The binder, an antibody Fv, covers a surface of helices and loops on a DeoR family transcriptional regulator from Bacillota, where arginines and lysines lie among hydrophobic side chains and a loop histidine.

Target: MYQEERMNKILEYLKINKRIKVDEICKMCNVSRDTARRDLVNLEKEGAILRTHGGAILPNTRGKVKNYEDRLLAYPAEKNL

Starting Fv: VH: QVQLVQSGAEVKKPGSSVKVSCKASGGFFSSYGFSWVRQAPGQGLEWMGWIDPLWGKTNYAQKFQGRVIITADESSNTAYMELNSLKSEDTAVYYCAKIEEDIVPGRPVTLVYWLDIWGQGTMVTVSS VL: DIVLTQTPLSLPVSLGDQASISCRSSQSLLHSNGNNLLHWYLQKPGQSPKLLIYKVSDRASGVPDRFSGSGSGTDFTLKISRVEAEDLGVYFCSQADPYATFTFGAGTKLELK

All structures and outcomes here are computed, and none has been checked by experiment. Binder residues are marked HC (heavy chain) or LC (light chain) and numbered sequentially along each chain; unmarked residues belong to the target.

Initially, CDR-H1 meets D23 and R33, CDR-H2 rests against R37, L40 and the loop around H53, and CDR-H3 reaches K18, R19 and I57. Each variant is built on and compared with the baseline, the best design so far.

HC W55T + HC R107W is predicted to be very harmful. In the baseline, HC W55 lies against R37, L40, R51 and Y75 and hydrogen bonds to the T52 backbone, while HC R107 sits near the like-charged R62. The variant cannot be placed reliably. Threonine probably covers too little of the tryptophan's site, although the two substitutions are not separated.

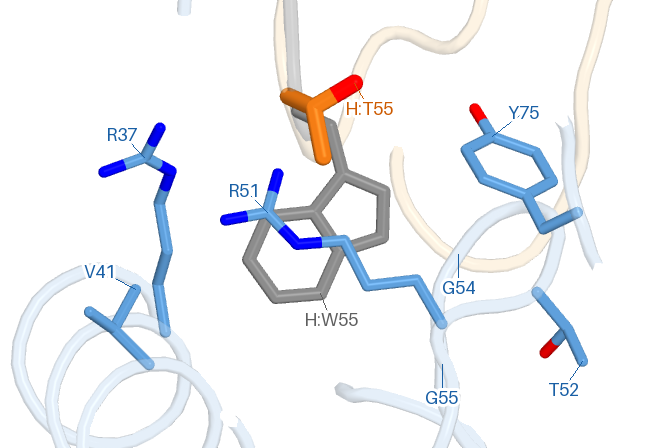
HC W55T is overlaid on the earlier pose near R37, R51 and T52, with the old side chain gray, the new one orange and target residues blue. The close-ups each come from a single predicted structure, whose polar contacts are dashed; the text follows the consensus of the predictions, so the two can differ.

HC S30I + HC L54T underperforms badly in silico. HC I30 touches R33 but cannot supply serine's hydrogen bond. HC T54 keeps contact with R37 and G54, yet loses leucine's packing against V22 and R33 and its backbone hydrogen bonds to both arginines. Either change could loosen the hold on R33.

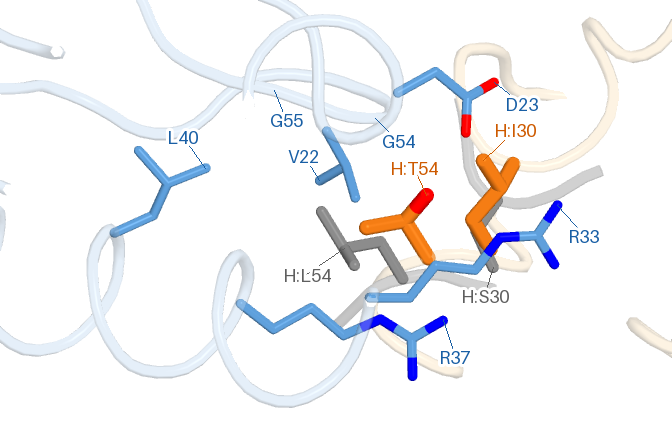
HC S30I + HC L54T is shown with V22, R33, R37 and G54.

HC G33Q + HC L54Y is a far poorer predicted binder. No dependable binding mode emerges. HC G33 originally just grazes H53, and HC L54 fits among V22, R33, R37 and G54, so larger side chains may crowd either site.

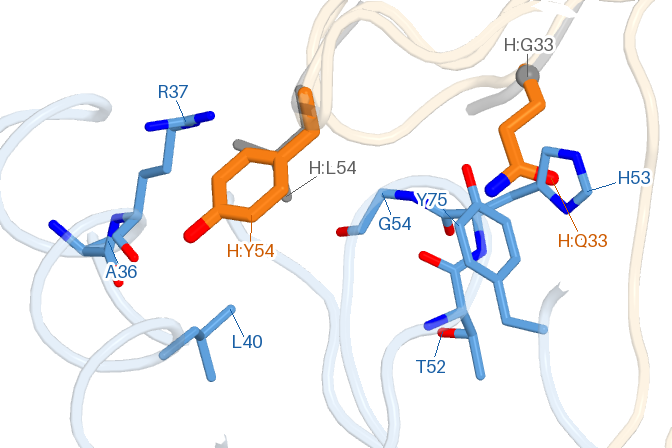
HC G33Q + HC L54Y is overlaid on the earlier pose near R37, L40 and H53.

HC K57L + HC V109K is predicted to be neutral and is not retained. HC L57 preserves contact with Y75 and A77 but not P76. In CDR-H3, HC K109 turns a marginal contact into packing against N60 and a hydrogen bond to the L58 backbone. Hydrogen bonds to R33 disappear elsewhere, perhaps offsetting that gain.

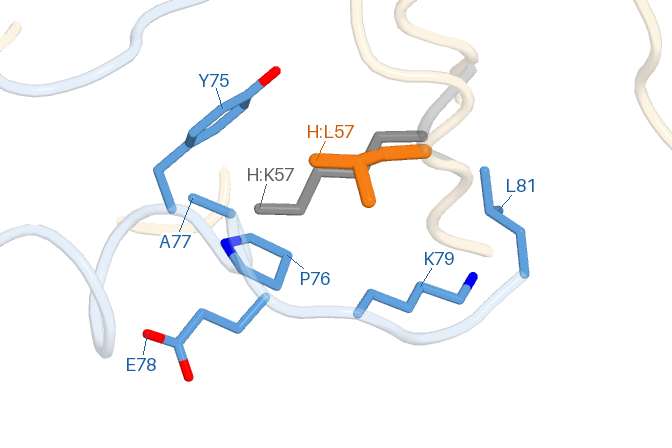
HC K57L is shown beside Y75, P76 and A77.

HC S31N + HC W50A + HC I99H + LC P98K is predicted to be harmless but brings no gain, so the baseline stands. HC N31 keeps serine's bonds to K21 and D23 and adds one to the V22 backbone. H53 loses its contact with HC W50 but gains a hydrogen bond from HC H99, while LC K98 makes no stable contact. The pose shifts and sheds bonds to R33, R37 and T52, so gains and losses may cancel.

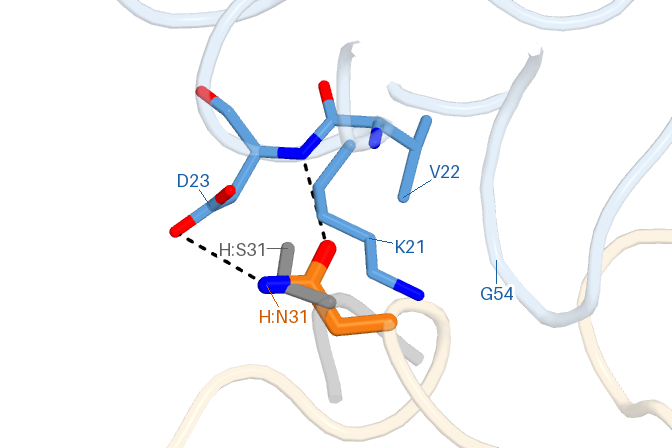
HC S31N is shown with K21, V22 and D23.

HC S31G + LC Y99W is expected to reduce affinity. Glycine, lacking serine's hydroxyl, gives up the hydrogen bonds to D23, and the backbone bond to K21 goes too. In CDR-L3, tryptophan only skims the target where tyrosine rested against L72 and P76. Both losses plausibly contribute.

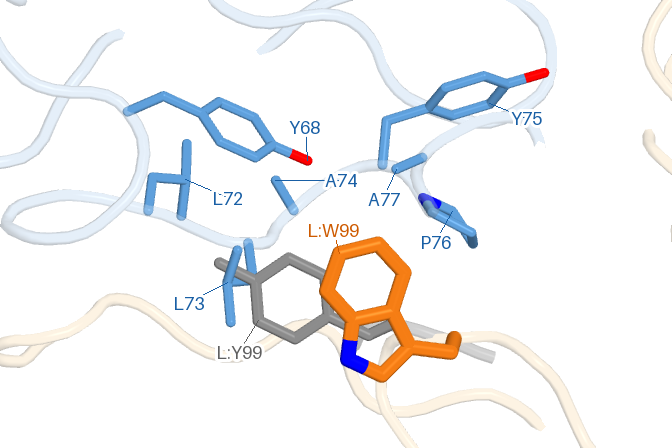
LC Y99W is shown near L72, L73 and P76.

HC I103E + HC P108H is predicted to be deleterious. HC I103 lies against K18, R19 and I57, whereas glutamate hardly engages them despite its complementary charge. HC H108 loses proline's contact with L73. The first site may favor nonpolar packing, which the long stems of lysine and arginine can support.

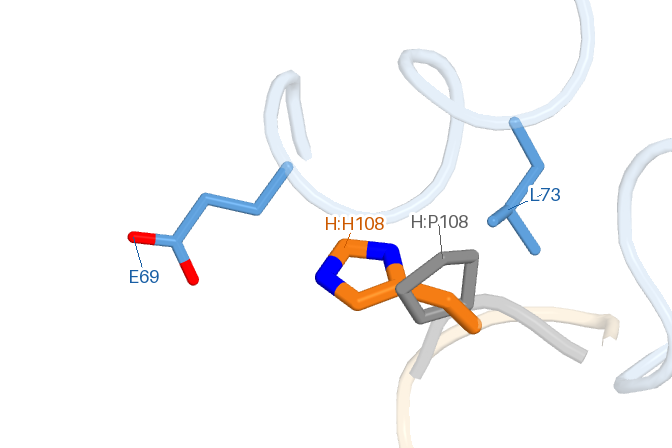
HC P108H is shown near E69 and L73, with the old binder laid onto the new pose.

HC S31W + HC K57H + HC T58N + HC P108N strongly underperforms in silico. Its placement is uncertain. In the baseline, HC S31 bonds to K21 and D23, HC K57 and HC P108 touch the stretch from L73 to A77, and HC T58 has no regular partner. Tryptophan may be too bulky for serine's polar site, but its effect is not isolated.

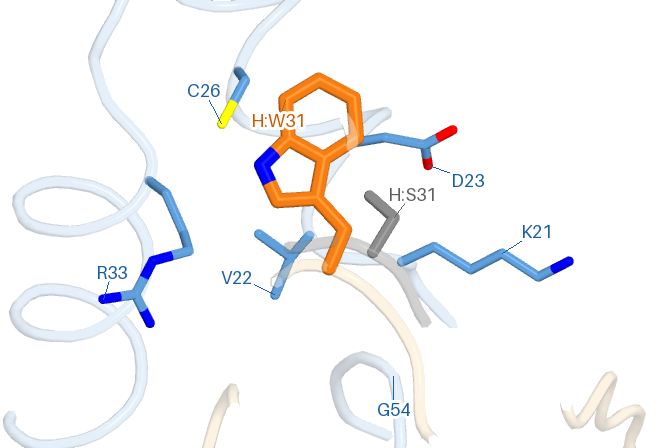
HC S31W is shown with K21, D23, C26 and R33.

HC P105E + LC T101R is predicted to be beneficial and becomes the baseline. Neither original residue holds a stable contact; HC E105 now just reaches K18, and LC R101 still has no partner. Packing against R33, H53 and L73 thins elsewhere. Glutamate may suit the basic surroundings, but the contacts do not explain the gain.

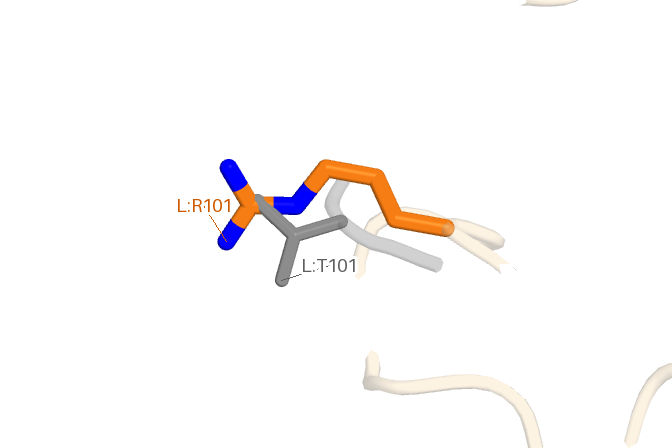
LC T101R is shown with no target residue close enough to draw.

HC D102S + LC Y99R is expected to reduce affinity sharply. It removes the aspartate paired with R19 and the tyrosine that now rests on L73, and no reliable complex results. Arginine may be a poor partner for that leucine; the result does not establish that the salt bridge is needed.

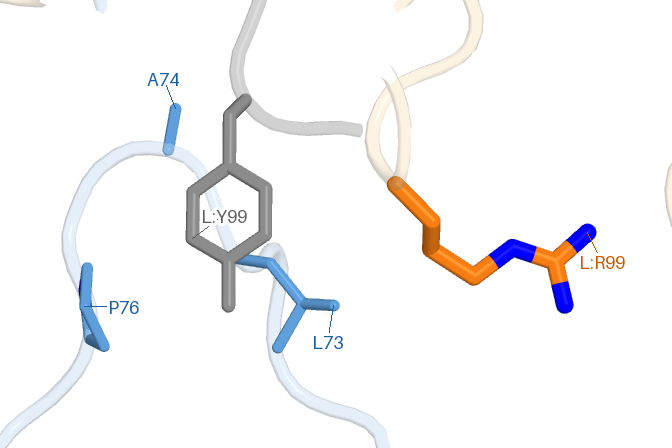
LC Y99R is overlaid on the earlier pose near L73, A74 and P76.

HC G33Y + HC L54S is predicted to be highly deleterious. The Fv again has no well-defined position. Tyrosine adds bulk beside H53, while serine removes the hydrophobic side chain that meets V22, R33 and R37. Crowding, lost packing or both could be responsible.

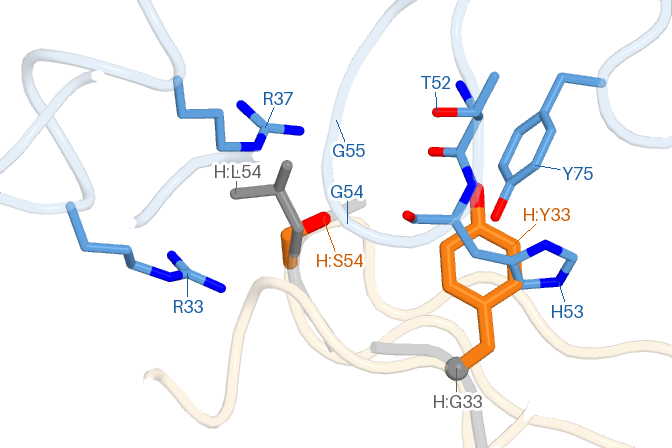
HC G33Y + HC L54S is overlaid on the earlier pose near R33, R37 and H53.

With HC S31R + HC D102L + HC L111F + HC Y113N, the Fv is a much poorer predicted binder. The original residues respectively bond to D23, pair with R19, touch T52 and L72, and lie against H53. New contacts cannot be assigned with confidence, and the loss cannot be traced to any one site.

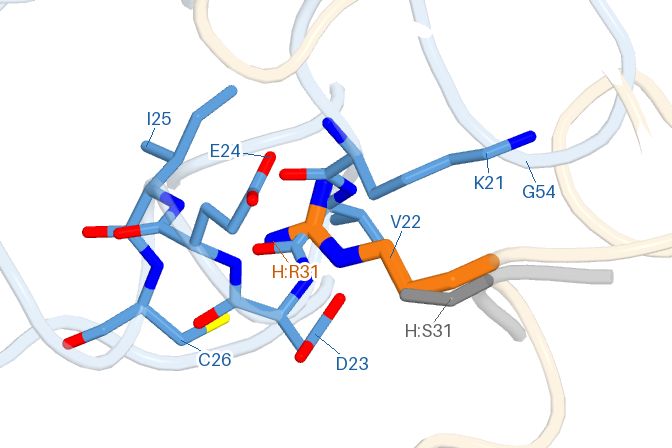
HC S31R is overlaid on the earlier pose near K21, D23 and E24.

HC W55D + HC K57W + HC V109H + LC P98I is predicted to be harmful. HC D55 still touches R37 and forms a salt bridge with R51, but abandons L40, V41, Y75 and the T52 backbone. HC W57 adds contact with R51 and K79, HC H109 hydrogen bonds to N60, and LC I98 loses a backbone bond to A74. The new interactions apparently fail to replace the broad packing of HC W55.

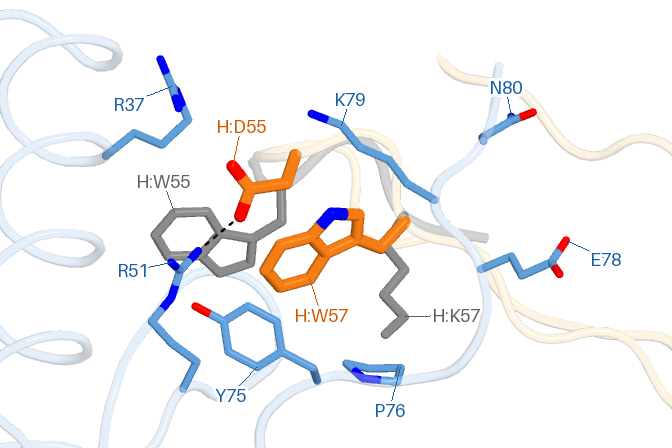
HC W55D + HC K57W is shown with R37, R51, Y75 and K79.

HC S30D + LC P98Q outperforms the baseline in silico and is carried forward. Aspartate replaces serine's hydrogen bond to R33 with a salt bridge and packing, while LC Q98 loosens contact with L73 and loses the A74 bond. Elsewhere, HC W55 gains a bond to the G55 backbone and HC F28 leaves R33. Charge pairing is a plausible source of the gain, though it is not tested alone.

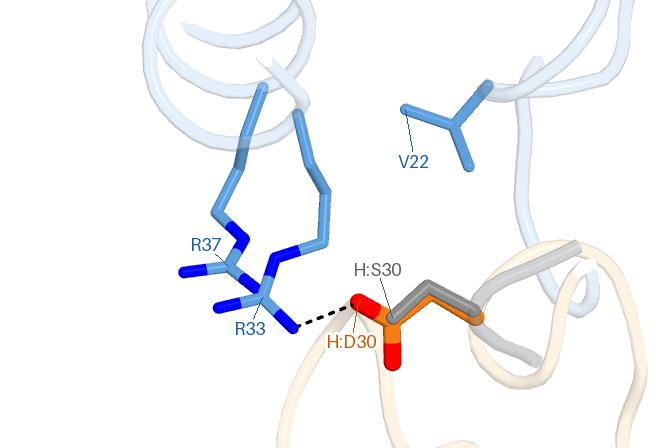
HC S30D is shown with V22, R33 and R37.

HC E101L + HC D102T + HC I103V + HC R107P is expected to enhance affinity and becomes the baseline. HC L101 keeps the backbone bond to R19 and trades glutamate's polar links to K21, T52 and H53 for packing against R19 and H53. HC V103 retains only K18. HC T102 drops an already faint contact with R19, and HC P107 removes a positive charge beside R62. HC E105 now forms a salt bridge with K18. Nonpolar packing and better charge matching may both contribute.

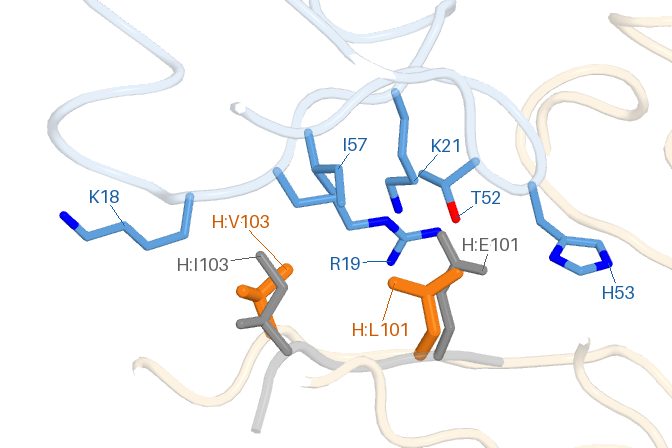
HC E101L + HC I103V is shown with K18, R19, K21 and H53.

HC S31Y + HC L101Y is predicted to be strongly harmful. HC Y31 lies against V22 and D23 but forfeits serine's hydrogen bonds to D23. HC Y101 keeps leucine's contacts and adds packing and a hydrogen bond with T52. This pattern points tentatively to HC S31Y and shows that added contacts need not improve a design.

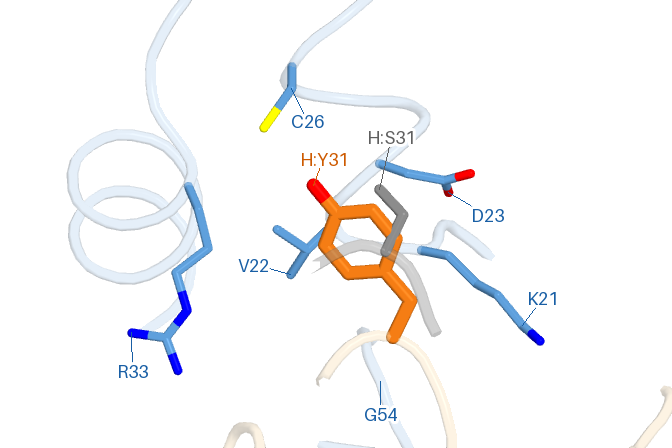
HC S31Y is shown with K21, V22 and D23.

For HC G33R + HC D52E + HC E105L + HC L111F, the predicted effect is severely deleterious. No trustworthy pose is found. The substitutions put bulk near H53, lengthen the aspartate bonded to the G54 backbone, remove the acid paired with K18 and enlarge the residue against I57. Any of these could disturb the fit.

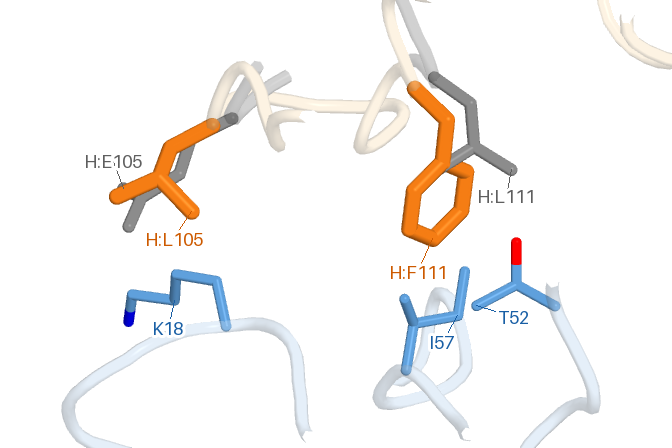
HC E105L + HC L111F is overlaid on the earlier pose near K18, T52 and I57.

HC Y32Q + HC P53I underperforms by a wide margin in silico. HC Q32 loses a glancing contact with G54, and HC I53, like proline, only brushes R33. However, HC S31 loses contact with K21 and the D23 backbone, and HC L101 leaves H53. The original residues may therefore help shape the binding loops.

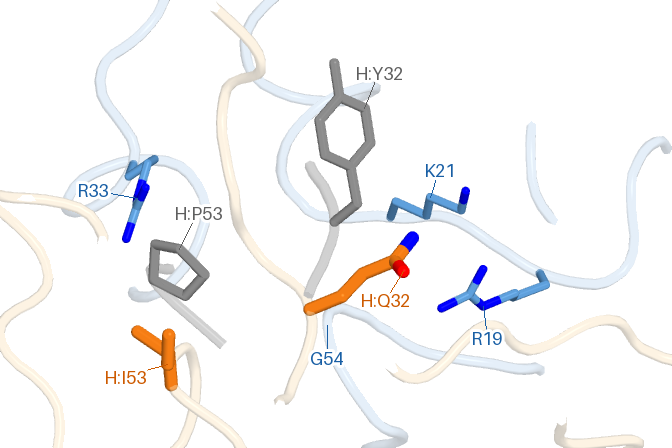
HC Y32Q + HC P53I is shown with R19, K21, R33 and G54.

The best design overall is HC S30D + HC E101L + HC D102T + HC I103V + HC P105E + HC R107P + LC P98Q + LC T101R. It is a far better predicted binder than the starting Fv, with a confidently modelled interface.

Final Fv: VH: QVQLVQSGAEVKKPGSSVKVSCKASGGFFDSYGFSWVRQAPGQGLEWMGWIDPLWGKTNYAQKFQGRVIITADESSNTAYMELNSLKSEDTAVYYCAKIELTVVEGPPVTLVYWLDIWGQGTMVTVSS VL: DIVLTQTPLSLPVSLGDQASISCRSSQSLLHSNGNNLLHWYLQKPGQSPKLLIYKVSDRASGVPDRFSGSGSGTDFTLKISRVEAEDLGVYFCSQADQYARFTFGAGTKLELK

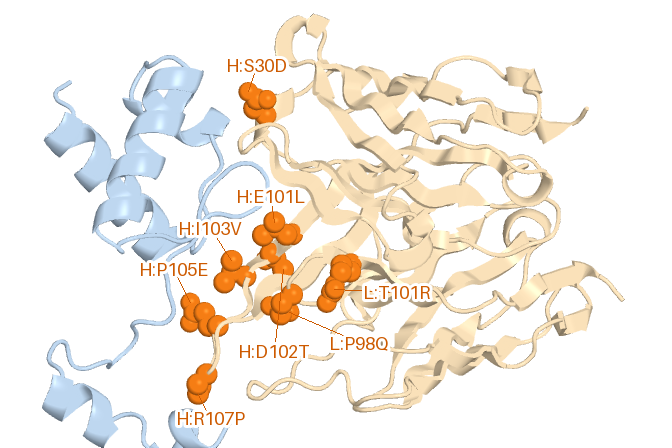
The final complex is shown with the target pale blue, the binder pale orange and side chains that differ from the start as orange spheres.

The predictions favor a heavy-chain interface with a hydrophobic center and acidic partners for the target's basic residues. HC L54 and HC W55 cover V22, R37, L40, V41 and R51, while HC W50, HC D52 and HC L101 surround H53. HC D30 and the framework residue HC E74 pair with R33, HC E100 with R19, and HC E105 with K18. Nonpolar side chains complete the surface, with HC F28 at C26, HC V103 at K18, HC V109 at N60 and HC L111 at I57. Beside D23, HC position 31 appears to need a small hydrogen-bonding residue such as serine or asparagine.

The predictions disfavor replacing HC L54 or HC W55, enlarging HC G33, placing bulky residues at HC position 31, and altering HC Y32 and HC P53 together. Because every variant combines substitutions, these preferences for individual positions remain inferences.